# Nanobody designs against a Streptomyces phosphopantetheine-binding protein

Target, a phosphopantetheine-binding protein from unclassified Streptomyces (possibly a single domain): MSEPATNTAAHASAPLTRETLLTDIAEVLDEDPGNIGWDDDLLDVGLDSIRLMHLTVRWRAAGVDIALLDLATETTPGAWWDLIQAADGHRQEATTPPTP

Starting nanobody (both chains are numbered sequentially): EVQLVESGGGLVQAGDSLRLSCTASGRTSDIFAAAWFRQAPGKEREFVSVIILAFGVTDYADSVRGRFSISADSAKNTVYLQMNSLKPEDTAVYYCAVSTRRRAGEVDIPSTYDHWGQGTQVTVSS

The predicted pose of the binder on its target:
Amino acid sequence: MSEPATNTAAHASAPLTRETLLTDIAEVLDEDPGNIGWDDDLLDVGLDSIRLMHLTVRWRAAGVDIALLDLATETTPGAWWDLIQAADGHRQEATTPPTP
Amino acid sequence: EVQLVESGGGLVQAGDSLRLSCTASGRTSDIFAAAWFRQAPGKEREFVSVIILAFGVTDYADSVRGRFSISADSAKNTVYLQMNSLKPEDTAVYYCAVSTRRRAGEVDIPSTYDHWGQGTQVTVSS
């Protein structure tokens, strides 16, 4: 599998990409990822508390250190990407597997 | 223009409960987040609680967590702060604040909020 294997404590390698972020968002909204703009307000696309909670749980299970409140305060994919990057900011080499 | 009016303050004894109300009027449809702050004599204004209205997501300062509860009634354009197990340290003027931006920012700082009430006094005696 060429996807990052990042669902555990080693997840500091931050396998979430801009593309997989949009794919995850699209899945909970029942939308095509191509229809979700980076600066779109997701409340206008159907985001609600249940869908927000599903995303939070999914990303926390994948090791992304974010809270429901963090996502609730700004509801655009761009803002969420920035929050996710900041949560992993101390380990920005995080998309790199351990040096072989 | 948004206008906020707090009510429900008063003098109570330690261990008592009190419920504050904050009623919004004017262009209330744009309110995204509502918060309570408080300011004790000689101290800076401090964050108490917030609710993100679209999701019902709440947060609290550590000093009040487990004792205070924030809620909202959108039909009445009103936000409540239920304060239980009050302590003398809770004595302060309590301010309601709202943000009309869908980018609430850091919820625990006053500059995040663009409309403020005039405050209601809460005094907790020993």

All structures and outcomes here are model predictions, untested by experiment.

## Trial 1: A54I + V57I + D59Y

A54I + V57I + D59Y sharply lowered predicted affinity relative to the starting design, the first parent. In the binder's CDR2, A54 had rested on target L43, V57 on the helical residues L68, L69 and A72, and D59 on L69. The variant could not be placed reliably. Each swap added bulk, so crowding was plausible, but none could be singled out.

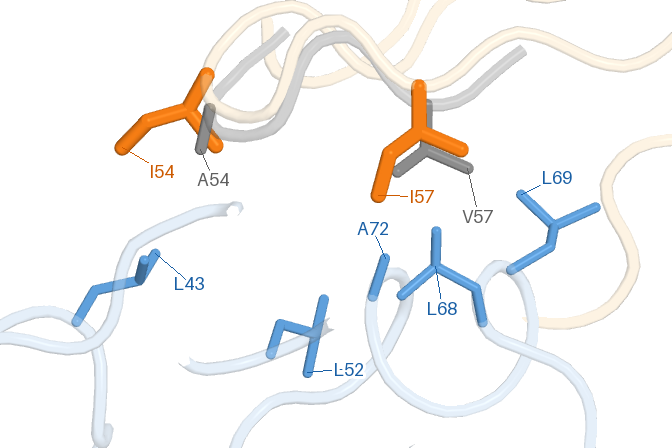
V57I and A54I near target L43, L68, L69 and A72, with old side chains gray, new ones orange and target residues blue. Only one of the repeated predictions is pictured each time, with dashes for its possible hydrogen bonds; only those that persist from model to model count as bonds in the text.

## Trial 2: F55K

When F55K was introduced into the parent, predicted binding declined steeply. The CDR2 phenylalanine had lain against target L43, L47, D48, S49, L52, A72 and T75, and the lysine variant had no dependable binding mode. Despite the acidic D48 nearby, this leucine-rich pocket probably suited a nonpolar ring much better than a charge that needs water around it.

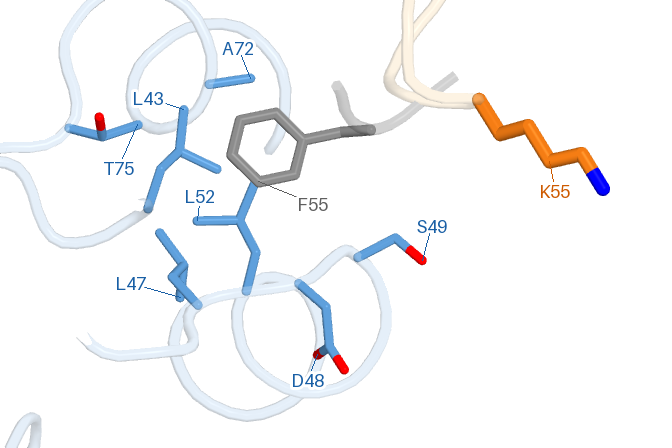
F55K laid onto the parent's pose, with target L43, L47, D48, L52 and A72.

## Trial 3: A104M

For A104M, the predicted verdict was stabilizing for binding. This CDR3 position formed a backbone-to-backbone hydrogen bond with target T73 both before and after the swap. Such a bond does not involve the side chain, so the contacts did not explain the gain. The A104M variant became the parent.

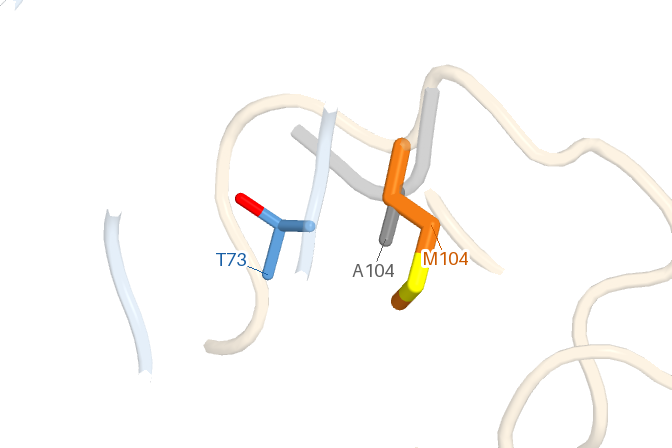
A104M beside target T73.

## Trial 4: G105R

For G105R, the model expected binding to hold. The CDR3 glycine had only grazed target T73 and E74, and the arginine found no lasting partner. A positive charge near E74 apparently offered little while it remained unpaired. The parent was kept.

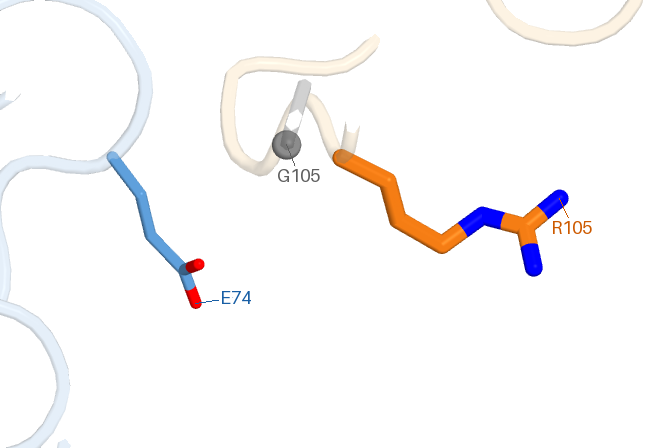
G105R near target E74.

## Trial 5: F55L + V57I + R103S

F55L + V57I + R103S left predicted affinity about unchanged. Leucine kept target L43, D48 and A72 but reached less of the pocket than the ring had, while I57 covered the same patch as valine. In CDR3, serine gave up R103's hydrogen bond to the target D39 backbone and made one to E74. Binder R102 also slipped off target L43. Gains and losses may have cancelled, and the parent stayed.

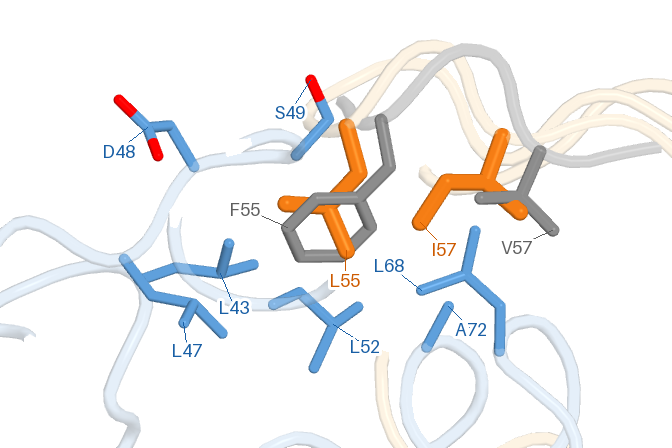
F55L and V57I with target L43, D48, L52, L68 and A72.

## Trial 6: R103V

With R103V in the parent, modelled binding declined. Valine still touched target E74 but could not replace the arginine's hydrogen bond to the D39 backbone, and a new contact between binder R102 and target D41 did not make up for it. Since serine had been tolerated alongside other swaps, the cost may have come from leaving this acidic edge without a polar partner.

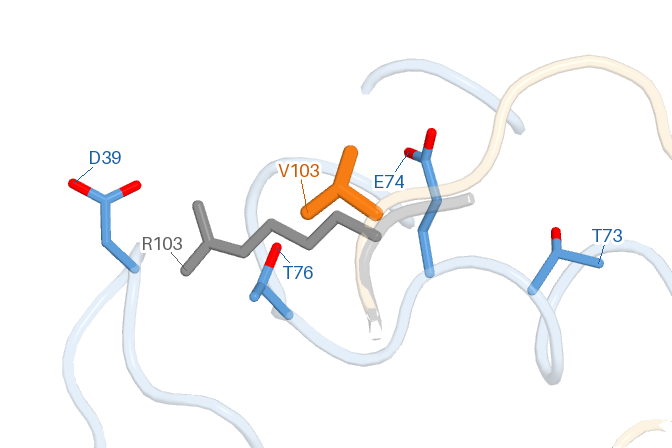
R103V among target D39, T73, E74 and T76.

## Trial 7: A33G + R101S + G105R

The modelled verdict on A33G + R101S + G105R was stabilizing for binding. Neither position 33 in CDR1 nor 101 in CDR3 engaged the target steadily, before or after. This time R105 lay against target E74 and formed a salt bridge with it, and binder R103 gained one to E74 too.

Because G105R alone had been neutral, one or both companion swaps may have let CDR3 settle where its arginines could reach the glutamate. All three swaps were carried into the new parent.

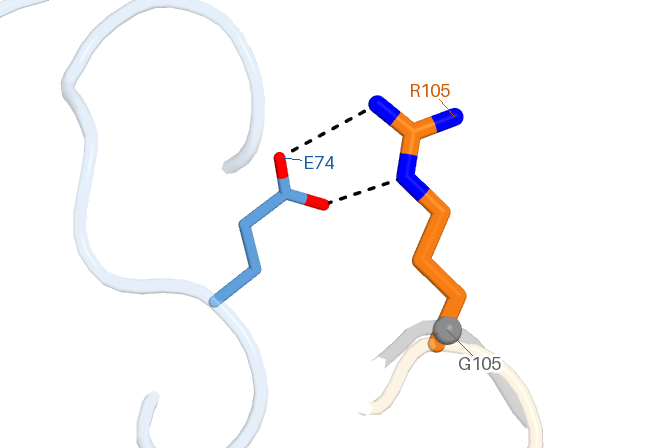
G105R beside target E74.

## Trial 8: F32L

For F32L, the model expected binding to fall. The parent's CDR1 phenylalanine had touched target L43 and T73, whereas leucine held no persistent contact. Being hydrophobic was apparently not enough here, and the reach of the ring seemed to matter.

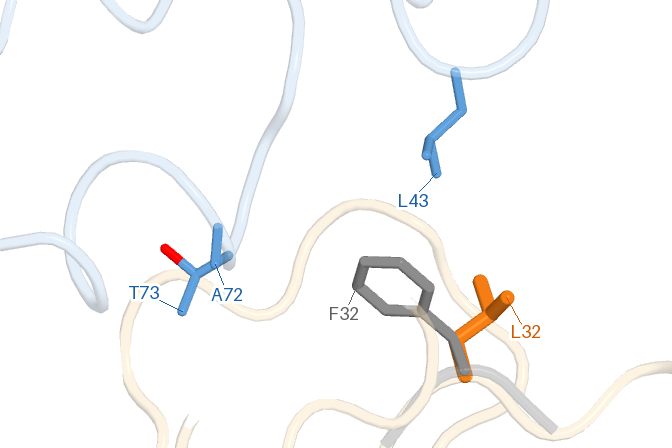
F32L with target L43, A72 and T73.

## Trial 9: A54G

A54G cut predicted affinity sharply. The alanine's methyl group had sat against target L43, and glycine lost that contact. Glycine also permits more backbone motion, which may have loosened CDR2 right beside F55 and would help explain so large an effect from so small a swap.

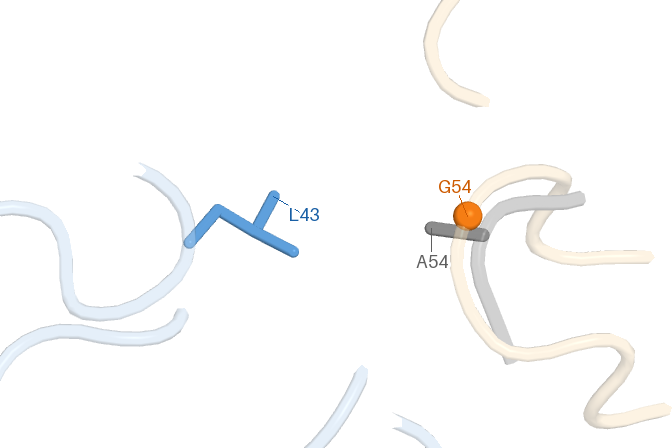
A54G next to target L43.

## Trial 10: R103V + E106N + P110L

When R103V + E106N + P110L was introduced, predicted binding held steady. Valine stayed against target E74 but lost the salt bridge, and CDR3 positions 106 and 110 remained off the interface. R103V alone had hurt an earlier parent. Here R105 may have supplied the polar partner that E74 needed, or the other swaps may have compensated. The parent was retained.

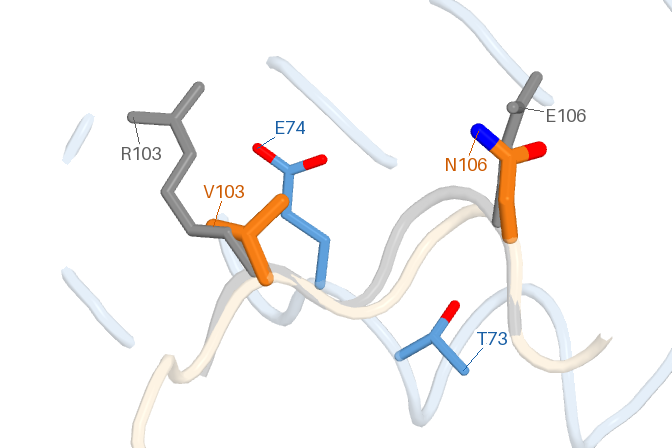
R103V and E106N, with target T73 and E74.

## Trial 11: A54F + R102N + R105Q

For A54F + R102N + R105Q, the computed verdict was strongly destabilizing for binding. F54 touched target L43 just as alanine had, gaining no new partner for its bulk. Binder R102 had lain across target D41 and L43 and formed salt bridges with D41 and D44, while asparagine offered only hydrogen bonds to D41 and T75. Q105 stayed on target E74 without a salt bridge. Lost charge pairing was a likely cause, though the large ring may have contributed.

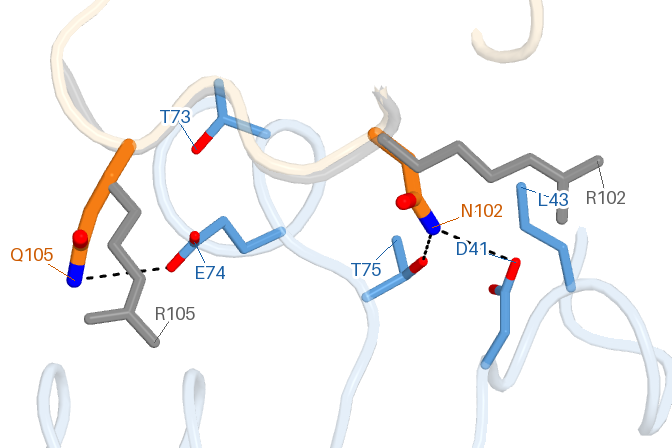
R102N and R105Q, with the old binder laid onto the new pose, near target D41, L43, E74 and T75.

## Trial 12: V57T + R102N + R103Y

For V57T + R102N + R103Y, the model expected binding to fall steeply. No trustworthy pose emerged. Threonine put a hydroxyl where valine had met the nonpolar target residues L68, L69 and A72, and the other swaps removed the arginines paired with target D41, D44 and E74. Both kinds of mismatch could have mattered, and the trial did not separate them.

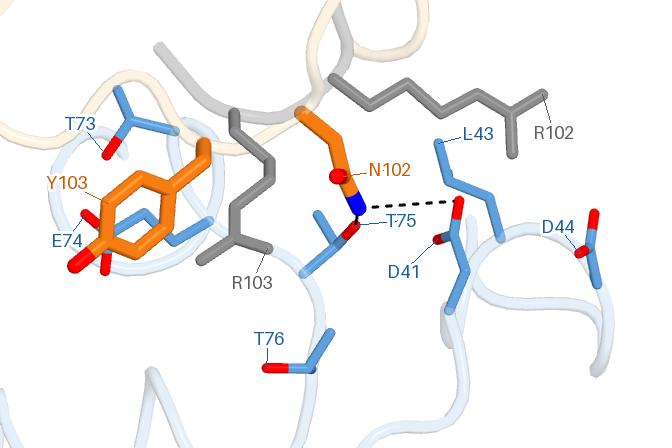
R102N and R103Y near target D41, L43, D44 and E74.

## Trial 13: R103Y + M104A + R105T

R103Y + M104A + R105T greatly lowered predicted affinity. In the parent, both arginines paired with target E74, and M104 now leaned on T73 in addition to making its backbone hydrogen bond. The variant could not be positioned with confidence. It left E74 without either positive partner and undid the earlier methionine gain, which together probably weakened this stretch of CDR3.

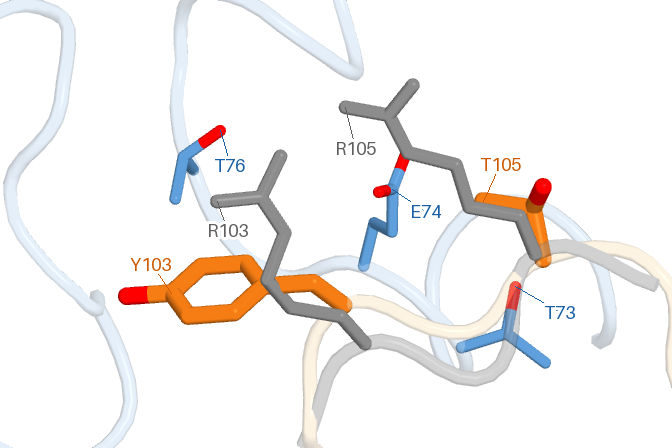
R103Y and R105T with target T73, E74 and T76.

## Trial 14: F32N + F55L + R103I

When F32N + F55L + R103I went into the parent, predicted binding declined. N32 lost the ring's contacts with target L43 and T73, L55 no longer reached S49, L52 or T75, and I103 touched E74 without pairing with its charge. Binder I52 also came away from target T73, and R102 from L43. The result was consistent with the earlier cost of replacing F32, although any of the swaps could have contributed.

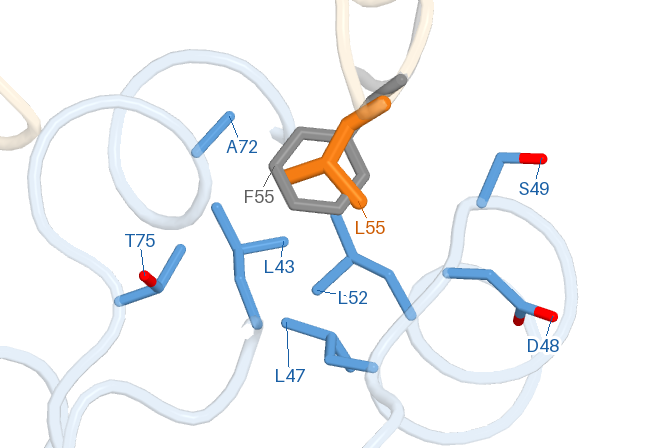
F55L among target L43, L47, D48, S49, L52, A72 and T75.

## Trial 15: F55Q + D59T + R102E

The predicted verdict on F55Q + D59T + R102E was strongly destabilizing for binding. The model found no convincing way to seat this variant. Glutamine brought a polar amide to the leucine-lined pocket, and threonine altered the contact with target L69. Glutamate put a negative charge where arginine had paired with target D41 and D44. Repulsion and poorer pocket filling were both plausible causes.

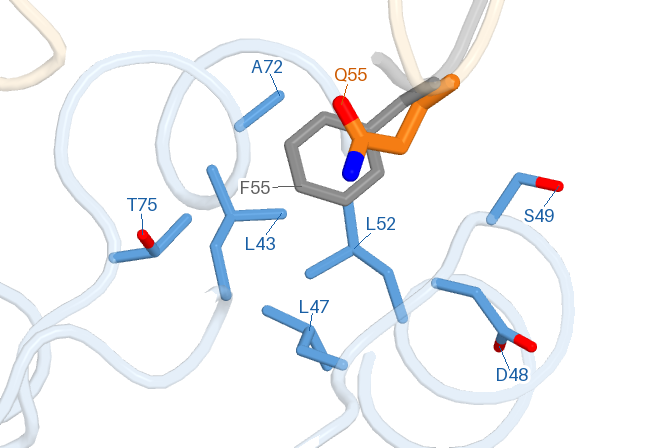
F55Q laid onto the parent's pose, with target L43, L47, L52 and A72.

## Trial 16: E106N

For E106N, the model expected binding to hold. Neither side chain at this CDR3 position made a sustained contact with the target. Removing a negative charge might seem helpful against an acidic surface, but this one was probably too far away to matter. The parent stayed.

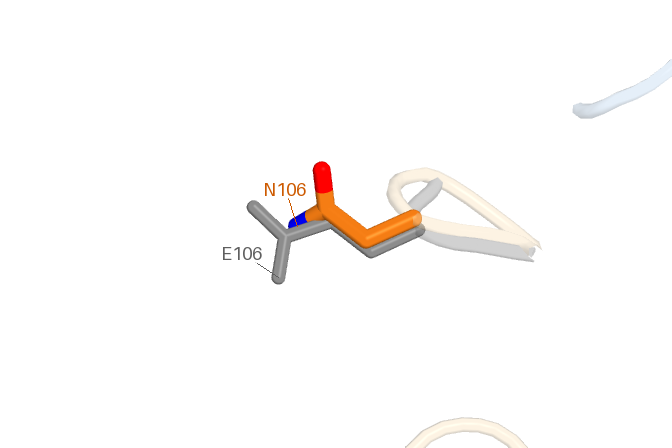
E106N, with no target residue close enough to be drawn.

## Trial 17: F55W

F55W lowered predicted affinity. Tryptophan kept target L43, L47, D48, L52 and A72 and added a hydrogen bond to the A72 backbone, but lost S49 and T75. Binder F32 and R102 picked up contacts with T75, while I52 lost T73. The larger ring seemed to shift the surrounding fit at a cost that the new bond did not repay.

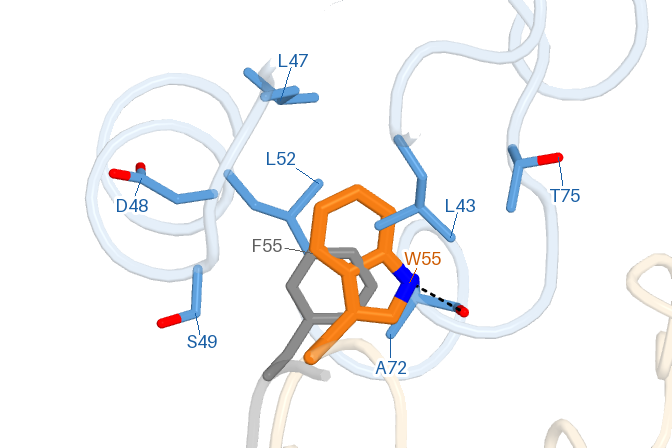
F55W with target L43, L47, S49, L52, A72 and T75.

## Final design: A33G + R101S + A104M + G105R

The best design was the parent from trial 7. It was predicted to bind better than the starting nanobody, and its interface was modelled with moderate confidence.

Final sequence: EVQLVESGGGLVQAGDSLRLSCTASGRTSDIFGAAWFRQAPGKEREFVSVIILAFGVTDYADSVRGRFSISADSAKNTVYLQMNSLKPEDTAVYYCAVSTSRRMREVDIPSTYDHWGQGTQVTVSS

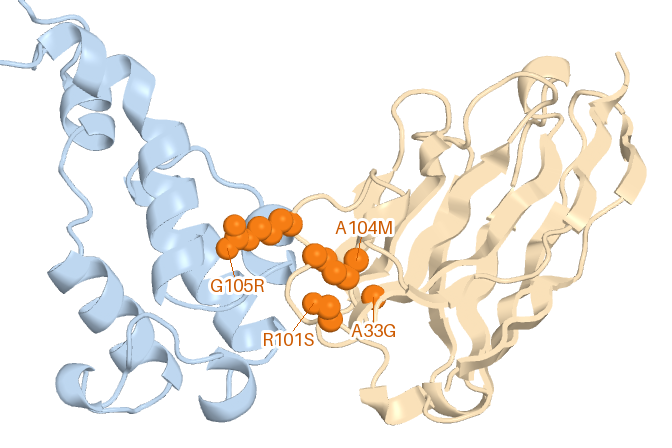
The whole final complex, with the target pale blue, the binder pale orange and side chains that differ from the start as orange spheres.

## What the target wants from a binder

The predictions favored a closely fitted nonpolar core. Phenylalanine suited binder position 55, in the pocket around target L43, L47, L52 and A72. Lysine there was very costly, tryptophan was worse, and leucine was tolerated in one combination. Alanine at 54 and phenylalanine at 32 completed the cover over L43, and shrinking either hurt. Binder I52 and V57 covered the helix bearing L69 and A72, with D59 touching L69, though none was tested alone.

Around that core, the predictions favored positive charge able to reach an acidic partner. Binder R102 paired with target D41 and D44, and every variant lacking it fared far worse, always with other swaps present. R103 and R105 paired with target E74, with R103 apparently replaceable in some settings and R105 engaging only once A33G + R101S accompanied it. Methionine was preferred to alanine at 104, where the backbone bonded to target T73.

The models argued against charged or polar groups in the pocket, several bulky swaps at once in CDR2, and stripping the arginines that face the acidic rim.